Interface edits in a nanobody designed against an Actinomycetes NIPSNAP family protein

The starting design is a 124-residue nanobody modelled against a NIPSNAP family protein from Actinomycetes, with its CDR loops lying across a surface of helices and strands. All structures and binding effects described here are computed, and none is measured. Numbering is sequential along each chain, with no antibody scheme applied.

Target sequence: MFYEIRRENGFPGKGDDLARSMADQVIPVHEANGMTVLGSFRIPDEDAVVWIRRFTSVAEKVEILEAVHESAEWQGIEEAVAGVVKNSETTRLEALPGSALQ

Starting nanobody: QVQLQESGGGLVQAGESLRLSCAASGGTLSIFAMGWFRQAPGKEREFVASIFWRSGRTYAMDFVKGRFTISRDNSKNTLYLQMNSLKPEDTAVYYCAAIEDGLYFWRVEGVNYWGQGTQVTVSS

Structure prediction before any mutation:
Amino acid sequence: MFYEIRRENGFPGKGDDLARSMADQVIPVHEANGMTVLGSFRIPDEDAVVWIRRFTSVAEKVEILEAVHESAEWQGIEEAVAGVVKNSETTRLEALPGSALQ
Amino acid sequence: QVQLQESGGGLVQAGESLRLSCAASGGTLSIFAMGWFRQAPGKEREFVASIFWRSGRTYAMDFVKGRFTISRDNSKNTLYLQMNSLKPEDTAVYYCAAIEDGLYFWRVEGVNYWGQGTQVTVSS
């Protein structure tokens, strides 16, 4: 089991559109395909959104991401998402002893 | 770290075929998709085709449909691009790409790992 913190960096001035797209479309499509999303956050002074994901294994992550990208829902929004997300950064995390997230 | 090594490029005449290979090594279990991009002189790197590593489902740009076929051999961790009916316009450096967690993979920003590239030159 591991966690990821993922930052989606938006194009300049697209922070509100990015946050809306993440909350209303991107994250729901990932959850519908089996992803556990623990939280998502707008960074107030940047065009960026951070979301926290949990996986039981690397194999589960690969299966979920493939299912997302093959889904009709994702294919229908993919071009619009590319218009607000410039790039992304992902950091793999493991829970510390005593963390509320285990 | 995933490492990618392309091979199979070269000089050919228009109408001929080439098969590119890309050997993947390292932490390849994290890869859900692989693909090919190309970059012609003075142009930006552009998406050619991709394949989902587990299912084998493929995507390709219209300009290569019917001429190029992407495939993989999971037992060898190897990606292929069969290029038929080559044209001078196909002259480019071809890059193998691996996608671990990109939201979209038809753009360079969605790629996590790149190979060093292999030159394909098609003479008229």

In CDR1, binder F32 rests on target V62, L65 and H69. In CDR2, binder F52 covers target E66, H69 and E70, and binder S55 hydrogen-bonds to both glutamates. CDR3 reaches the strands, where binder D101 forms salt bridges with target R6 and K61 and a hydrogen bond with T90. Further along, binder L103 and Y104 meet a hydrophobic patch around target W74, A82 and V85, while binder F105 leans on target H69. Every edit is made in the binder, and each step is compared with the parent, the best design up to that point.

Step 1, F52L+R54L, is predicted to be neutral. Binder L52 still covers target H69 and E70 but leaves E66, while binder L54 keeps target V62 and adds contact with E66, including a backbone hydrogen bond. Elsewhere, hydrogen bonds are both gained and lost, which may even out. The parent is unchanged.

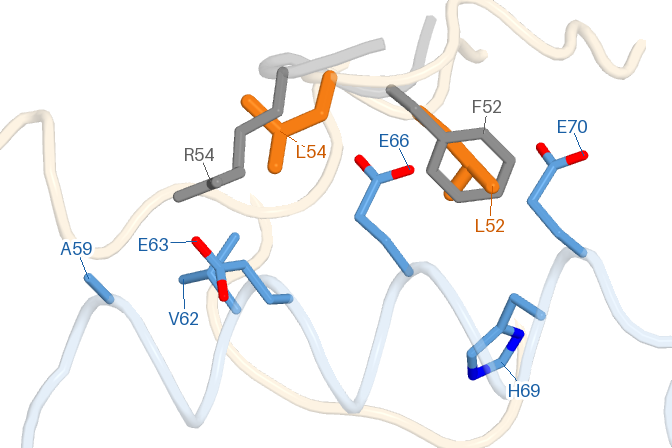
F52L and R54L near target V62, E66, H69 and E70, with old side chains in gray, new ones in orange and target residues in blue. Each close-up shows one of several predicted models, with close polar atoms joined by dashes; a bond that most other predictions lack is treated as absent in the text.

Step 2 introduces F32V+Y59N+L103W, and the variant is predicted to bind more weakly. Binder V32 reaches only target L65, giving up V62 and H69, and binder N59 loses the tyrosine's hydrogen bond to target Q75. Binder W103 extends into a pocket lined by target R6, E8, V26, H30, W51 and W74, but this wider contact does not rescue the combination.

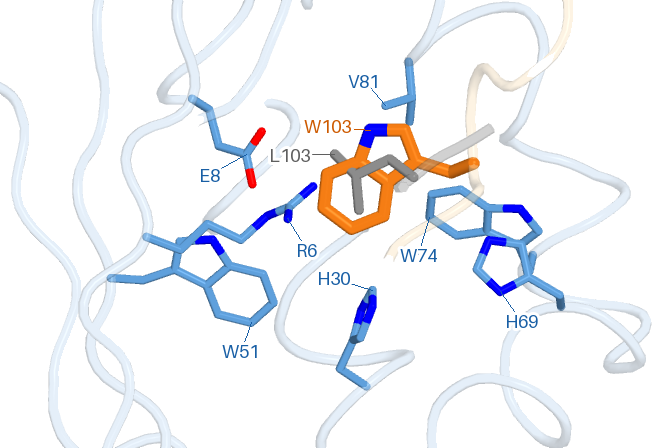
L103W among target R6, E8, H30, W51 and W74.

In step 3, D101L+G102Q+F105Q is predicted to be strongly deleterious. The complex can no longer be modelled reliably, so the new contacts are unknown. The edits remove the carboxylate paired with target R6 and K61, enlarge a glycine whose backbone bonds to target H69, and replace the ring resting on that histidine. Any of these could contribute.

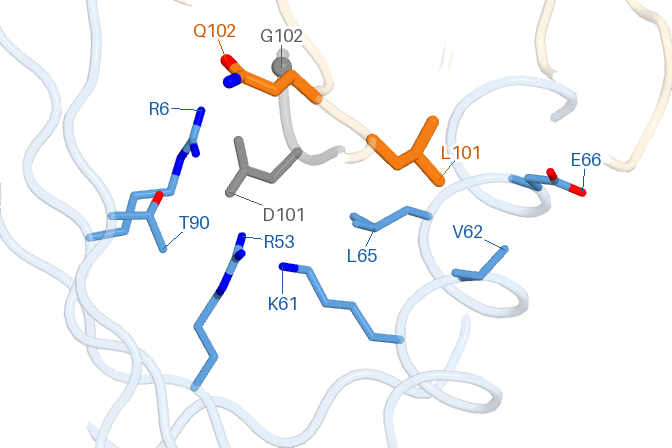
D101L and G102Q with target R6, R53, K61, L65 and T90.

The F32I+L103V variant of step 4 is expected to be a weaker binder. Binder I32 keeps target V62 and L65 but not H69, and the shorter V103 holds target W74 but not V85. Binder D101 also loses its bonds to target R6 and T90, suggesting that these β-branched replacements seat the loops less well.

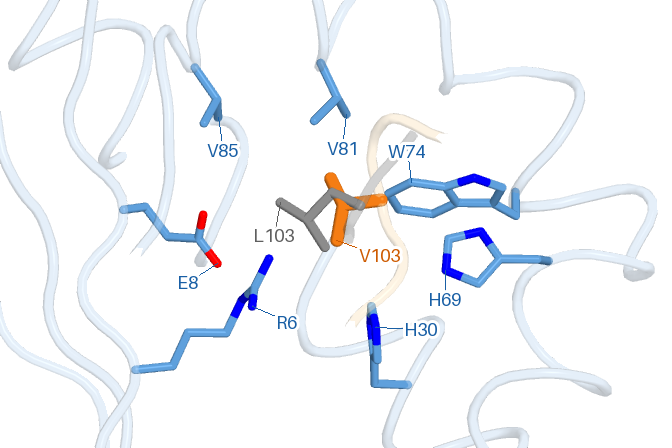
L103V near target H69, W74, V81 and V85.

Step 5, F52L+F105S+R107D, is also predicted to bind more weakly. Binder L52 now only grazes target E66 and E70, binder S105 leaves target H69, and binder D107 loses the arginine's hydrogen bond to the backbone of target A82. The nanobody shifts position. Since F52L was part of a neutral pair earlier, the CDR3 edits are the likelier cause.

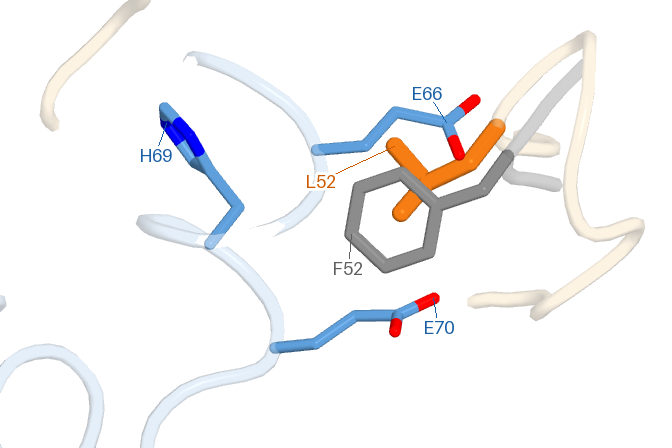
F52L beside target E66, H69 and E70.

With D101M+R107L in step 6, binding is predicted to be much weaker, and no trustworthy placement of the nanobody emerges. Methionine cannot replace the aspartate's salt bridges to target R6 and K61, and leucine has no side-chain donor for the backbone of target A82. Polar anchors on both sides of the CDR3 tip thus go at once.

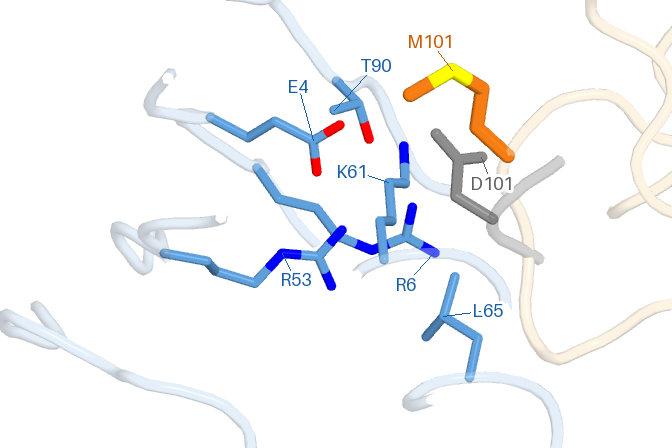
D101M with target E4, R6, R53, K61 and T90.

Step 7 combines S55H+E100I+R107M and is predicted to be strongly deleterious, again without a dependable model of the complex. In the parent, binder S55 bonds to target E66 and E70, binder E100 only skims target K61 and L65, and binder R107 bonds to target A82. Crowding by histidine or loss of the arginine's bond could be responsible, but the effects cannot be separated.

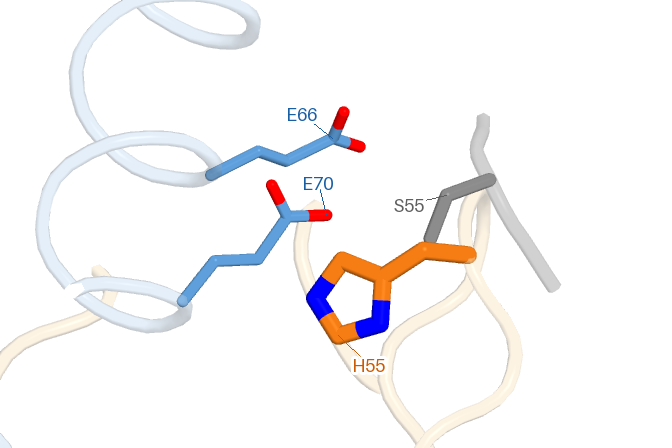
S55H next to target E66 and E70.

In step 8, I31V+F52S+L103N is expected to give a much weaker binder. Binder position 31 loses a marginal contact with target V62, and S52 makes no lasting contact where phenylalanine covered target E66, H69 and E70. Binder N103 trades target W74 and V85 for a hydrogen bond to target R6. The binding position shifts, plausibly because both nonpolar supports have become small and polar.

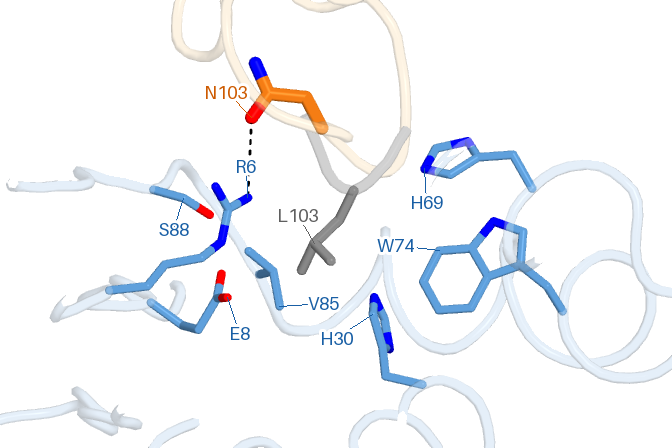
L103N among target R6, E8, W74 and V85.

Step 9, I31V+D101E, is predicted to bind more weakly. Binder V31 again loses its light contact with target V62. Binder E101 keeps the salt bridges to target R6 and K61 and adds one to R53, but the hydrogen bonds to R6 and T90 disappear. Binder L103 and Y104 also lose some packing, so the longer acid may displace the loop even though its charge suits the site.

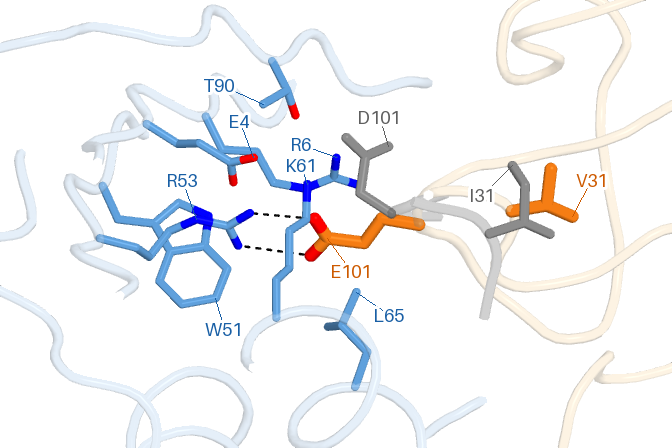
D101E and I31V, with target E4, R6, R53, K61 and T90.

Step 10 makes F32L+F52L+Y104F, which is predicted to bind more tightly. Binder L32 sits against target L65 and E66, and binder L52 against target E66 and H69. Binder F104 gives up the tyrosine's hydrogen bonds to the backbone of target V85 and K86, but adds V81 to its contacts with A82 and V85. A wholly nonpolar ring may suit that patch, although no edit is isolated here. All three are carried forward in the new parent.

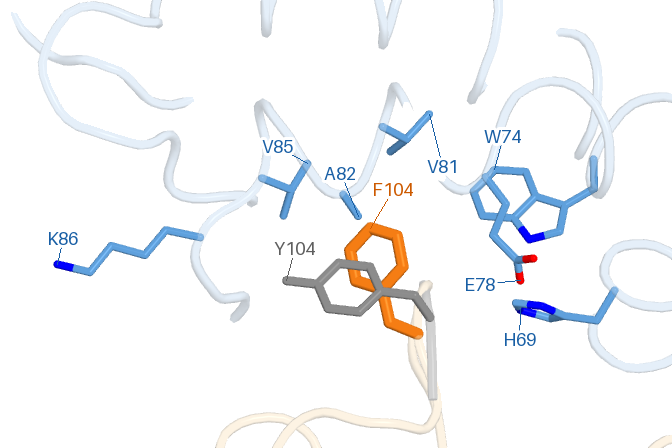
Y104F near target V81, A82, V85 and K86.

R54K+Y59V+F105D, in step 11, is predicted to be strongly deleterious. Binder K54 keeps target E66 and gains a salt bridge with E63, while binder V59 loses the tyrosine's faint contacts with target H69 and E78. Binder D105 moves from target H69 to A82, and binder L52 leaves H69 as well. Uncovering this histidine and adding an acid to an already acidic face may outweigh the new ion pair.

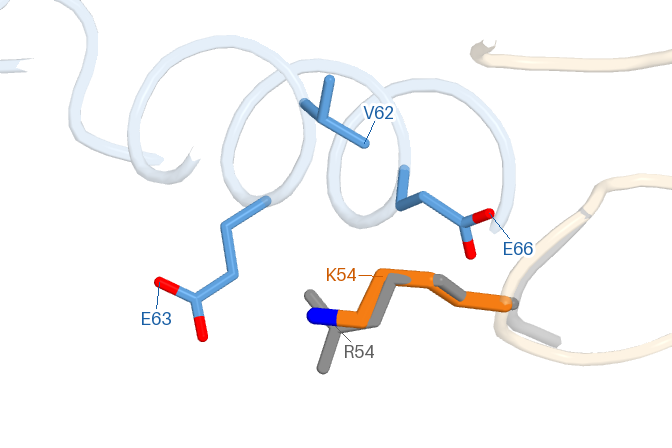
R54K with target V62, E63 and E66.

In step 12, R57S+F105L is predicted to be beneficial. Binder R57 had reached target H69, E70, Q75 and E78, forming a salt bridge with the last, whereas S57 simply hydrogen-bonds to target E70. Binder L105 preserves the packing against target H69. Binder Y59 now bonds to the backbone of target H69 and binder W106 to target E78, so removing the arginine may free these partners for its neighbours. Both edits join the parent.

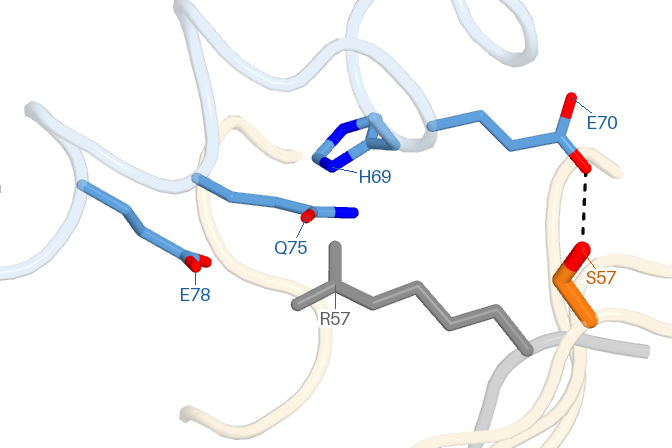
R57S near target H69, E70, Q75 and E78.

The step 13 variant, L29I+D101W+L103N, is expected to be a much weaker binder. Binder position 29 stays at the fringe, near target V58 and V62. Binder W101 lies on target L65 without any of the aspartate's salt bridges or hydrogen bonds, and binder N103 loses target W74 and V85. The likely cost is a double mismatch, with a large ring at a charged site and an amide at a hydrophobic one.

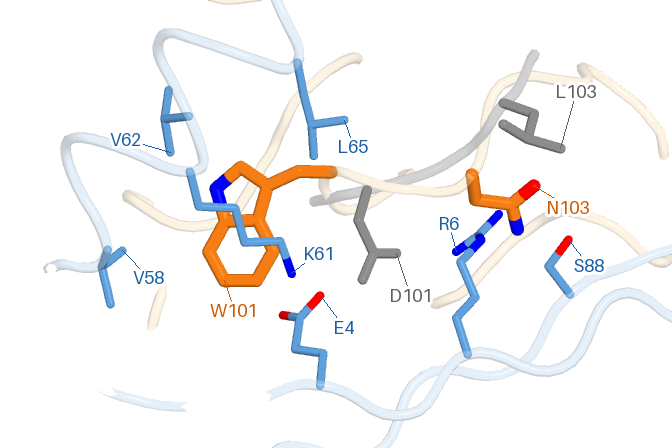
D101W and L103N with target E4, R6, K61, L65 and S88.

Step 14, S57D+G102A, is predicted to leave binding about the same. Binder A102 keeps the backbone hydrogen bond to target H69, so a methyl group appears to fit. Binder D57 swaps a hydrogen bond with target E70 for a like-charge contact, and binder D101 gains a salt bridge to target R53 while losing hydrogen bonds to R6 and T90. The contacts do not show why the repulsion is tolerated. Neither edit is kept.

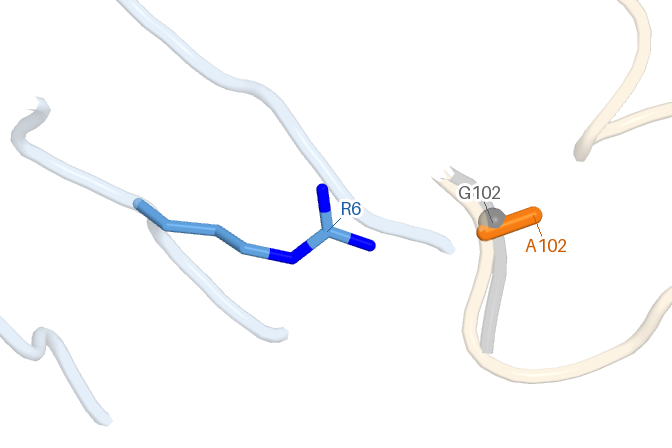
G102A beside target R6.

For L32H+L105H in step 15, binding is predicted to be much weaker, and the modelled complex is too uncertain to give contacts. In the parent, binder L32 lies against target L65 and E66, and binder L105 against target H69. Both positions have accommodated phenylalanine, so the polarity of histidine is a likelier problem than its size.

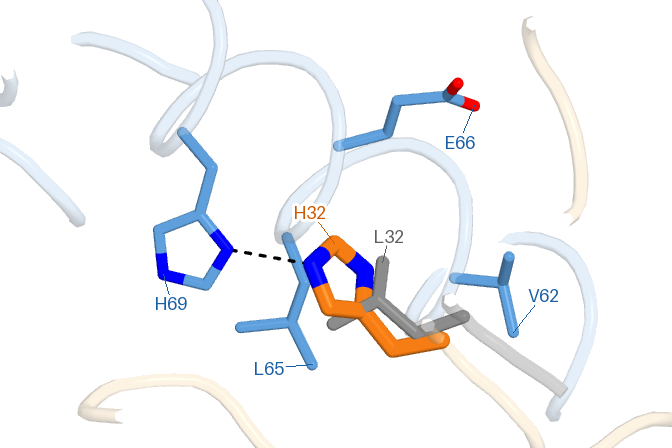
L32H near target V62, L65, E66 and H69.

Step 16, S30A+S55G+L103F, is predicted to be neutral. Binder position 30 remains peripheral, and G55 keeps the backbone bond to target E66 but loses the serine's side-chain bonds to E66 and E70. Binder F103 retains target W74 and V85 and extends to R6, E8, V26, H30 and W51. The added packing may offset the lost bonds, or both may matter little. The parent stands.

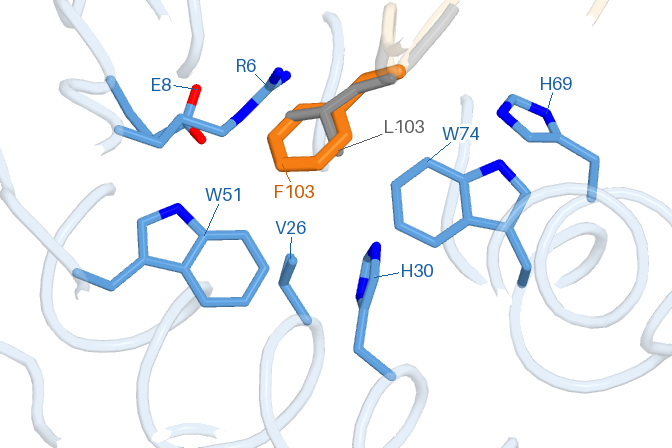
L103F among target R6, E8, V26, H30, W51 and W74.

In step 17, L52F+R54K is predicted to be strongly deleterious. Binder F52 adds target E66 to the leucine's contacts with H69 and E70, and binder K54 keeps the arginine's salt bridge to target E63 but loses V62. Nearby, binder S55 stops packing against target E66 and binder Y59 loses its bond to target H69. These modest changes do not readily explain so large an effect.

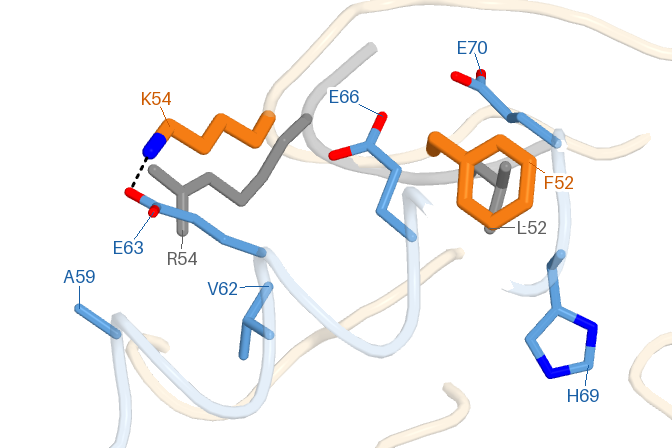
L52F and R54K with target V62, E63, E66, H69 and E70.

Step 18 pairs R54S+L103F, with little predicted change in binding. Binder S54 gives up target V62 and the salt bridge to E63 and makes a backbone hydrogen bond to E66. Binder F103 occupies the same pocket as in step 16, again without a net gain for the variant. The edits are not adopted.

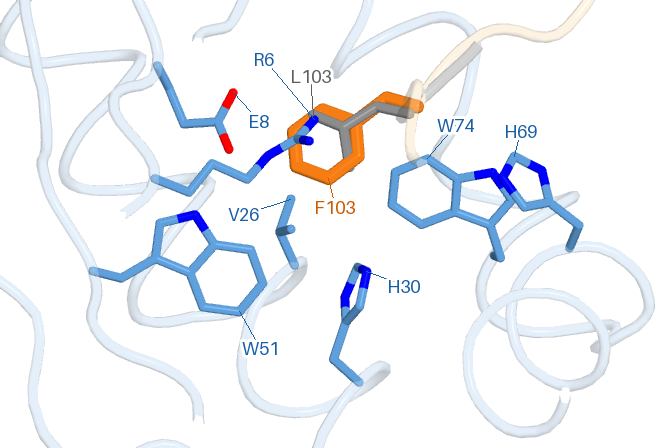
L103F with target R6, E8, V26, H30, W51 and W74.

The best design overall is that of step 12, which carries F32L+F52L+R57S+Y104F+F105L. Its interface is modelled with confidence, and it is predicted to bind much more tightly than the starting design.

Final nanobody: QVQLQESGGGLVQAGESLRLSCAASGGTLSILAMGWFRQAPGKEREFVASILWRSGSTYAMDFVKGRFTISRDNSKNTLYLQMNSLKPEDTAVYYCAAIEDGLFLWRVEGVNYWGQGTQVTVSS

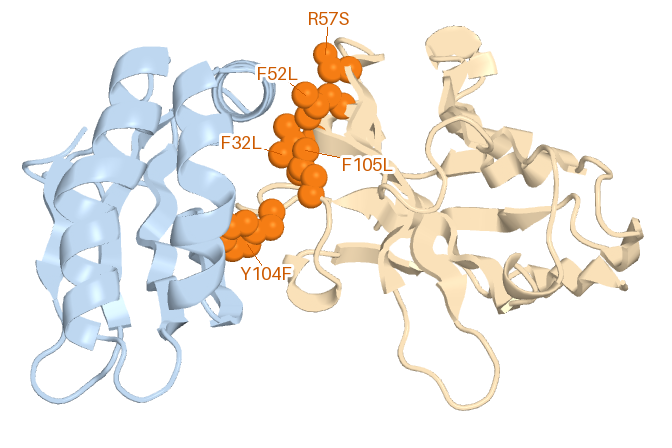
The whole final complex, with the target in pale blue, the binder in pale orange and side chains that differ from the start as orange spheres.

Since every step combines edits, the preferences at single positions are inferences. The predictions favor aspartate at binder 101, facing target R6, K61 and T90; variants with glutamate or a nonpolar residue there all fare worse. They favor nonpolar side chains at binder 32, 52 and 105, along the target surface from L65 to E70. Leucine serves at each, whereas polar replacements, and valine or isoleucine at 32, appear only in designs predicted to be weaker. The patch formed by target W74, V81, A82 and V85 suits leucine or phenylalanine at binder 103 and phenylalanine at 104. Asparagine and valine at 103 are best avoided, and filling the pocket more deeply brings no evident gain.

Around these positions, the predictions favor small residues at binder 55, 57 and 102, with the serines at 55 and 57 bonding to target E70. Binder Y59 and R107, which bond to the target backbone, are worth keeping, as every variant replacing either fares worse. Binder 54 accepts arginine, leucine or serine, but both lysine variants are predicted to bind much more weakly despite a salt bridge to target E63. Extra ion pairs on this acidic face appear less useful than well-fitted nonpolar side chains beside an intact aspartate anchor.